Scientist: The target is a type II toxin-antitoxin system RelE/ParE family toxin: MRNIKTVVFSKKATYRLTKITDFIYIQTQSESMTLAYMSRLKEYIRDILIHFPESGRKCEEYGKEIRKLVYQGYSILYRLNEPKERVEIVNIFRENLP

The starting antibody Fv, numbered sequentially along each chain, is: VH: EVQLVQSGAEVKKPGASVKVSCKASGYTFTDYIIYWVRQAPGQGLEWIGEIFPLVSMTNFNEKFKSRATLTVDTSTSTAYLELSSLRSEDTAVYYCARRSTIYYWGQGTLVTVSS VL: DIQMTQSPSSLSASVGDRVTITCKASQNVNEYVAWFQQKPGKAPKGLIRSASILESGVPSRFSGSGSGTDFTLTISSLQPEDFATYYCQQSGSSTATFGQGTKVEIK

This is the structural model for those sequences.
Amino acid sequence: MRNIKTVVFSKKATYRLTKITDFIYIQTQSESMTLAYMSRLKEYIRDILIHFPESGRKCEEYGKEIRKLVYQGYSILYRLNEPKERVEIVNIFRENLP
Amino acid sequence: EVQLVQSGAEVKKPGASVKVSCKASGYTFTDYIIYWVRQAPGQGLEWIGEIFPLVSMTNFNEKFKSRATLTVDTSTSTAYLELSSLRSEDTAVYYCARRSTIYYWGQGTLVTVSS
Amino acid sequence: DIQMTQSPSSLSASVGDRVTITCKASQNVNEYVAWFQQKPGKAPKGLIRSASILESGVPSRFSGSGSGTDFTLTISSLQPEDFATYYCQQSGSSTATFGQGTKVEIK
């Protein structure tokens, strides 16, 4: 059984999260709702991938060893770093959003 | 509204198997991990295992790994726990719960194992 | 397996008291600890997730803190509906483990 203890977000993934934050804020006009939404999205990613790091489909079209997990229209691209016991999120996107 | 509705109470003899169902509604079933937890009379909560319905992948408490089977039917949004080789110490209330936000629990299913 | 040791196993308190319950993990679980409340004959109810995040609809008198191995649930001013058994749970790996529970009783 895989022993994953952490999930880390790359610089690109972190930038993407700020863009998603901006979009949700424009849609809700509420800072509190936006923060709650983004907290839940990040918690979901961490929870799934710590417990089921191999649940994402292998997607070599995005790079060697890249896996893709889909959640509520988001594509979460990641790879496993087993020596460091972590999952590395390389990108997060929706096809119809910047 | 999110609901998890479990099957009714069961009475079993030692050595038998039991299969408890947990029907989910109010959310996208395949998005969230389902927990199974039990509680023997007067005792604390004991985690049995979990299943991710999207891919039917499972993790188990080592204590139950050889006797517990977790499955899902995504067409009916239903999770199942099957526990085999029952003993009297398996008498408990069995709960399912949605993991990613742990505020949604089934109502519990009493399984009584007696000769 | 990661063990969660909860203390005390029971306590008596009066309405208005400040109540503190602790959990210690046998290994680092980062912030991945949840707290649950359970009343007799009822399913557990989530209170706190990720060590310190209040679940929706949970009164602000409940708070959680900690990371790594040491975690605390605090009830700042105990109310009559708070007499229950409380459980911590770690999920910092592919398994989950509950503490043995803390029964909070009326004095």

Every structure and binding outcome here is computed rather than measured.

True or false: with VH I to F at position 33, E to W at 50 and V to I at 55, the antibody binds less well.

Colleague: True, predicted binding is far worse. In the parent sequence, VH I33 rests against target I48 and F52, VH E50 hydrogen-bonds to target H51, and VH V55 touches target S55. The mutant has no reliable pose, so crowding by larger side chains is only a guess.

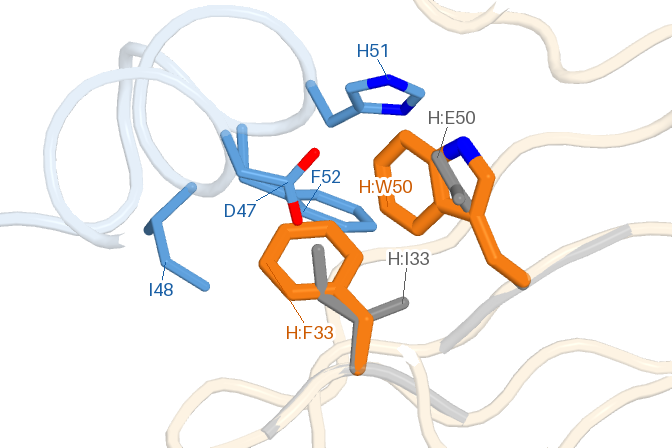
VH I to F at 33 and E to W at 50, overlaid on the parent pose near target D47, I48, H51 and F52, with old side chains gray, new orange and target blue. Throughout, dashed lines are the polar contacts of just the one model drawn; only those that persist from model to model count as bonds in the text.

Scientist: Should VH F to S at position 52 and VL S to T at 94 go into affinity maturation?

Colleague: No, they seem to undermine predicted binding. VH F52 covers target I48, F52, S55 and L69, while serine reaches only target F52. VL T94 gains contact with target M1 and H51, perhaps too little to replace the buried ring.

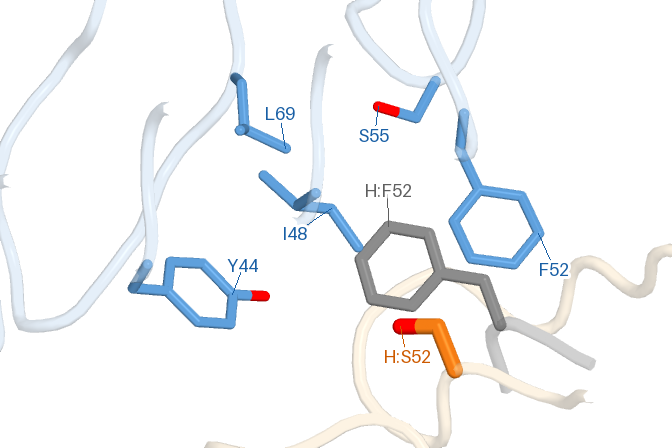
VH F to S at 52, with target Y44, I48, F52, S55 and L69.

Scientist: Do VH I to M at position 33 and F to E at 52 improve or worsen binding?

Colleague: They worsen it in the prediction. The pose shifts: both residues leave target I48 and F52 for L35, and the glutamate pairs with target K42. The original hydrophobic patch probably suits a charge poorly.

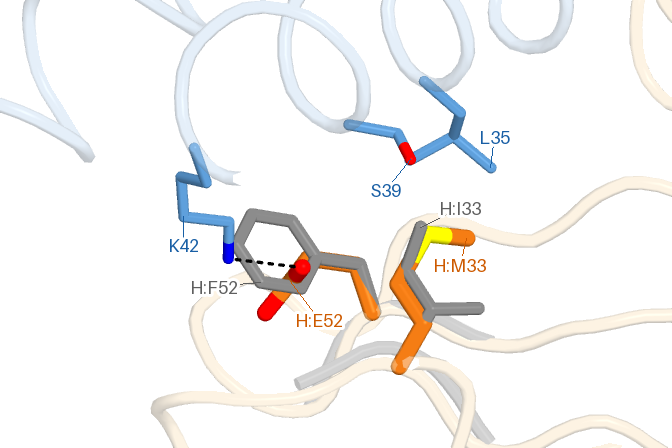
VH F to E at 52 and I to M at 33 near target L35, S39 and K42, with the parent overlaid on the mutant pose.

Scientist: After VH S to G at position 100, does the antibody attach better?

Colleague: No, it is predicted to attach far less well. The serine only grazes target Y44 and D47, and glycine makes no lasting contact, so the contacts don't explain so large a drop.

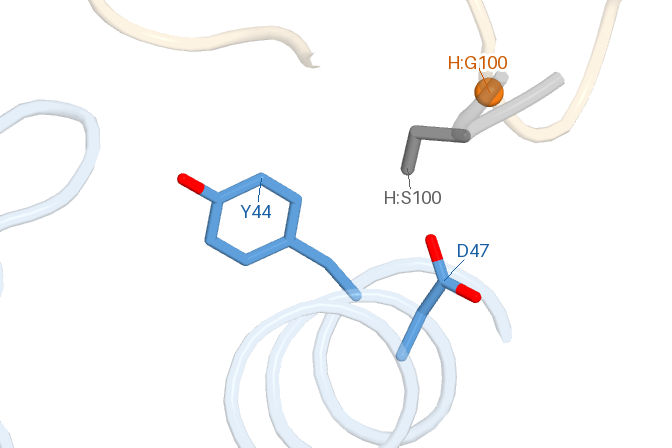
VH S to G at 100, with target Y44 and D47.

Scientist: True or false: VL S to T at position 93 with A to I at 96 weakens binding.

Colleague: False, predicted binding improves, and this becomes the parent sequence. VL T93 keeps the backbone hydrogen bond to target H51, and VL I96 reaches that histidine where alanine did not. The added packing may help, though neither change is tested alone.

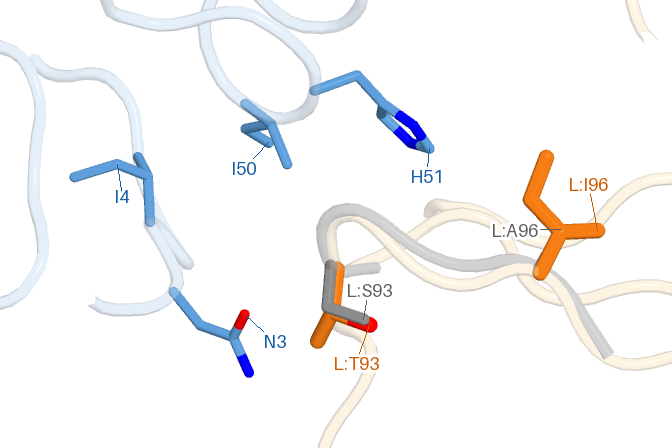
VL S to T at 93 and A to I at 96, with target N3, I4, I50 and H51.

Scientist: Should we adopt VH M to K at position 57, T to L at 58 and R to T at 99?

Colleague: Yes, they seem to boost predicted binding, and all carry forward. VH K57 keeps target F52 but loses E54 and S55, VH L58 hardly reaches the target, and VH T99 gives up bonds to target D47 and H51. VH I33 gains contact with target H51, but the contacts don't readily explain the improvement.

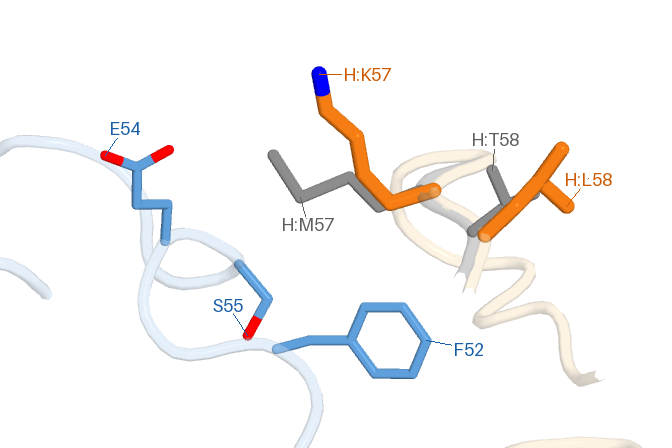
VH M to K at 57 and T to L at 58, with target F52, E54 and S55.

Scientist: Can you tell me whether VH D to P at position 31 with T to E at 101 helps or hurts?

Colleague: It hurts predicted binding badly, leaving no dependable pose. The VH D31 backbone hydrogen-bonds to target Y44, and VH T101 lies against target R40 and Y44. Proline may distort its loop, or glutamate may be repelled by acidic residues on that helix.

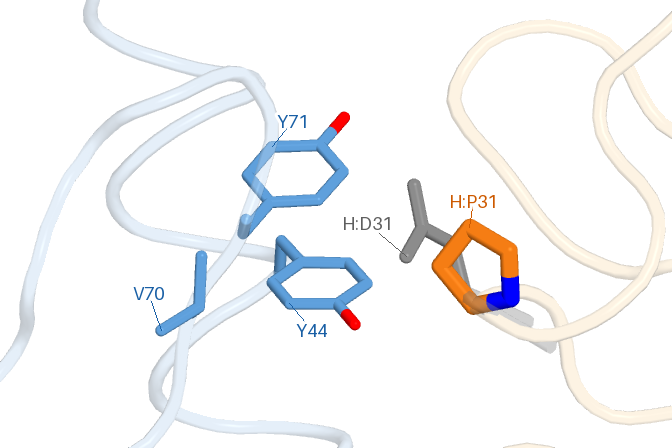
VH D to P at 31, overlaid on the parent pose near target Y44, V70 and Y71.

Scientist: Could you say whether the antibody attaches better after VH S to M at position 100?

Colleague: No, it is expected to attach less well. In the current parent sequence, this serine hydrogen-bonds to target D47. Methionine touches target Y44, D47 and I48 but loses that bond. Since glycine also fares poorly, the small hydroxyl side chain may matter.

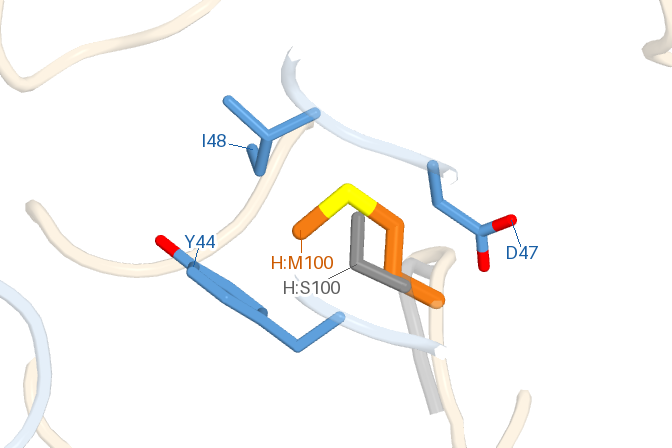
VH S to M at 100, with target Y44, D47 and I48.

Scientist: True or false: with VH V to N at position 55, binding falls below that of the parent sequence.

Colleague: False, modelled binding is about equal. Asparagine loosens valine's contact with target S55, while VH S100 gains a backbone hydrogen bond to target D47. The parent sequence keeps valine.

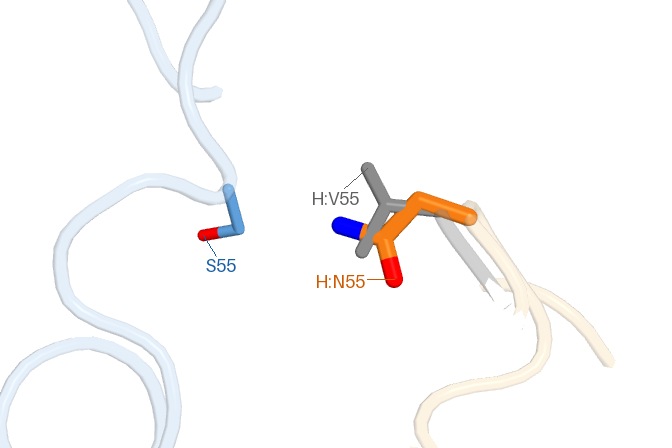
VH V to N at 55, with target S55.

Scientist: Should VH Y to R at position 32 and VL S to L at 91 go into affinity maturation?

Colleague: No, computed binding drops. Their respective hydrogen bonds to target Y71 and H51 survive, but arginine loses the ring's packing against target Y71, and VH S100 and T101 stop resting on target Y44. Thinner cover of these tyrosines may be the cost.

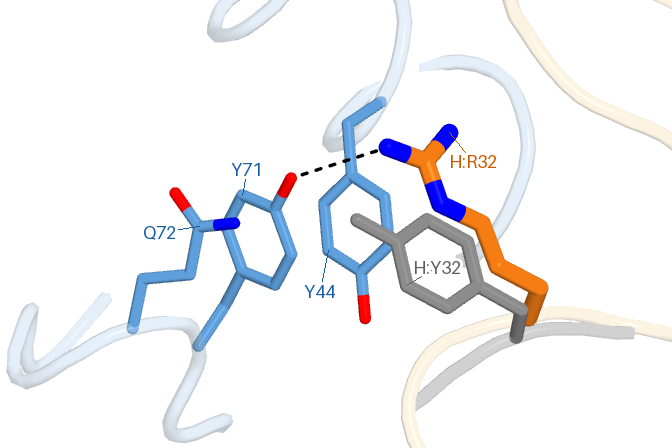
VH Y to R at 32, with target Y44, Y71 and Q72.

Scientist: Do VL S to T at position 50, S to D at 91 and I to L at 96 improve or worsen binding?

Colleague: They worsen predicted binding greatly, and no trustworthy pose emerges. In the parent sequence, VL S50 hydrogen-bonds to target E43, while VL S91 and I96 meet target H51. Aspartate near target D47 could be repelled, but its effect isn't isolated.

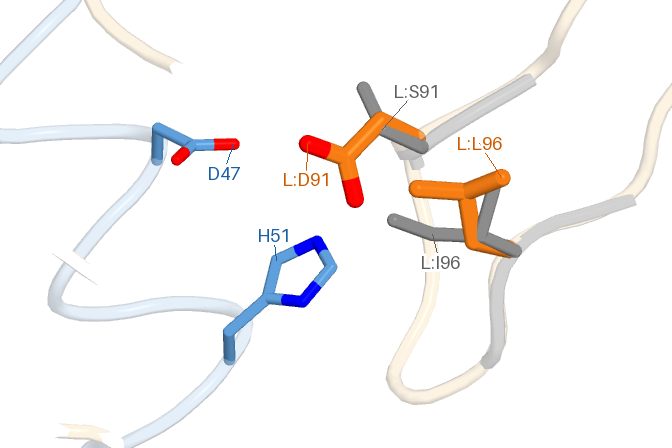
VL S to D at 91 and I to L at 96, overlaid on the parent pose near target D47 and H51.

Scientist: After VH T to R at position 99, does the antibody attach better?

Colleague: Yes, it is predicted to, and this becomes the parent sequence. Threonine only brushes target D47, whereas the restored arginine forms a salt bridge with it and hydrogen-bonds to target H51. The earlier gain therefore probably comes from VH 57, 58 or both.

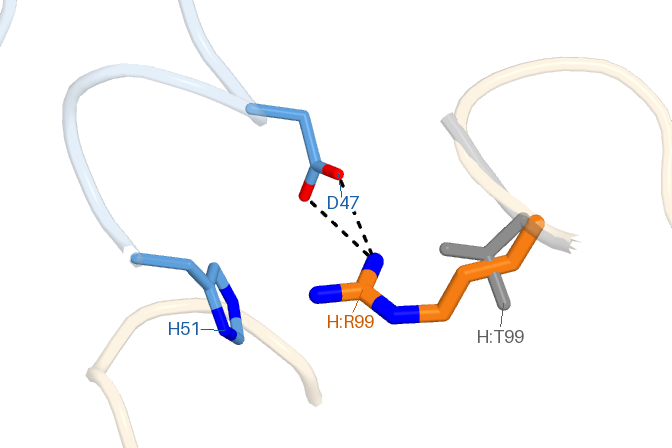
VH T to R at 99, with target D47 and H51.

Scientist: True or false: VH F to H at position 52 with VL G to N at 92 weakens binding.

Colleague: True, by a large predicted margin. Histidine keeps target I48 and F52 but loses S55. Unlike glycine, VL N92 hydrogen-bonds to target R46, yet VL N30 and Y32 lose target K5 and I50. A more polar ring or a disturbed VL loop could be responsible.

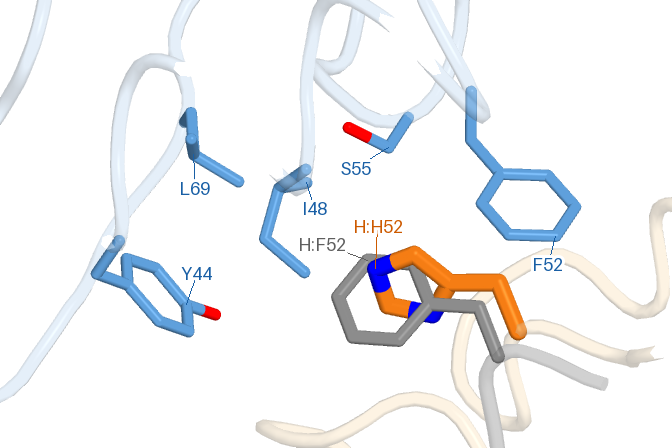
VH F to H at 52, with target Y44, I48, F52, S55 and L69.

Scientist: Should we adopt VH E to S at position 50 and VL G to H at 92?

Colleague: No, predicted binding falls sharply. Serine, probably too short, loses glutamate's hydrogen bond to target H51, and VH R99 loses its bond there too. VL H92 leans on target K5, which glycine scarcely reaches, apparently without compensating.

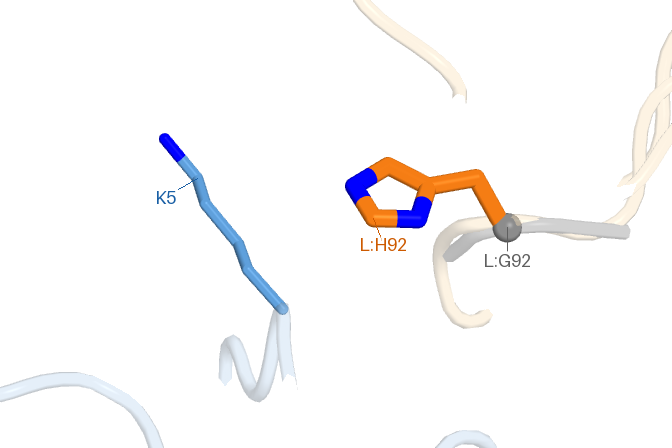
VL G to H at 92, with target K5.

Scientist: Does VH I to W at position 102, with VL I to L at 53 and S to D at 94, improve or worsen binding?

Colleague: It makes modelled binding much worse. The old residues only skim the target, and the new ones hold no stable contact. VH Y32 loses packing with target Y71, and VH T101 with target E43 and Y44, for reasons the contacts leave unclear.

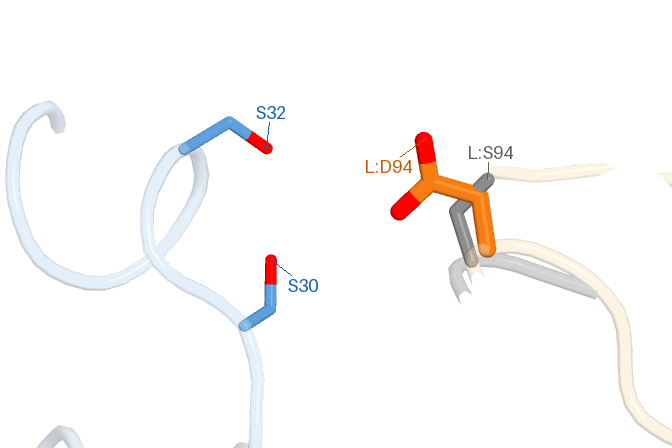
VL S to D at 94 near target S30 and S32, with the parent overlaid on the mutant pose.

Scientist: Which design is best overall?

Colleague: The one with VH M to K at position 57 and T to L at 58, plus VL S to T at 93 and A to I at 96. It has a confidently modelled interface and far better predicted binding than the start: VH: EVQLVQSGAEVKKPGASVKVSCKASGYTFTDYIIYWVRQAPGQGLEWIGEIFPLVSKLNFNEKFKSRATLTVDTSTSTAYLELSSLRSEDTAVYYCARRSTIYYWGQGTLVTVSS VL: DIQMTQSPSSLSASVGDRVTITCKASQNVNEYVAWFQQKPGKAPKGLIRSASILESGVPSRFSGSGSGTDFTLTISSLQPEDFATYYCQQSGTSTITFGQGTKVEIK

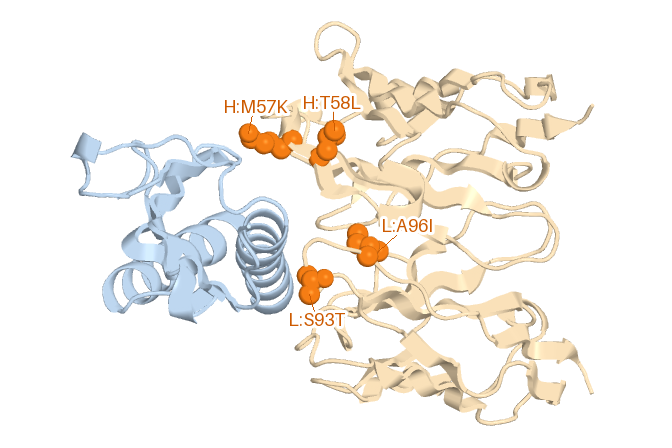
The final complex, target pale blue and antibody pale orange, with side chains that differ from the start as orange spheres.

Scientist: What does this target want from a binder?

Colleague: The predictions favor surrounding target H51 with hydrogen bonds from VH E50, VH R99 and the backbone of VL 91 and 93, plus hydrophobic VL I96. Target D47 suits arginine at VH 99 and a small hydroxyl at VH 100. Target I48 and F52 suit nonpolar VH I33 and F52, and target Y44 and Y71 suit aromatic VH Y32. VH K57 and L58 are favored as a pair, while VH 55 tolerates asparagine.

They disfavor glycine or methionine at VH 100. Less certainly, because those changes come in groups, they argue against polar residues at VH 52, replacing VH E50, enlarging VL 91 or 92, and adding acidic side chains around this site.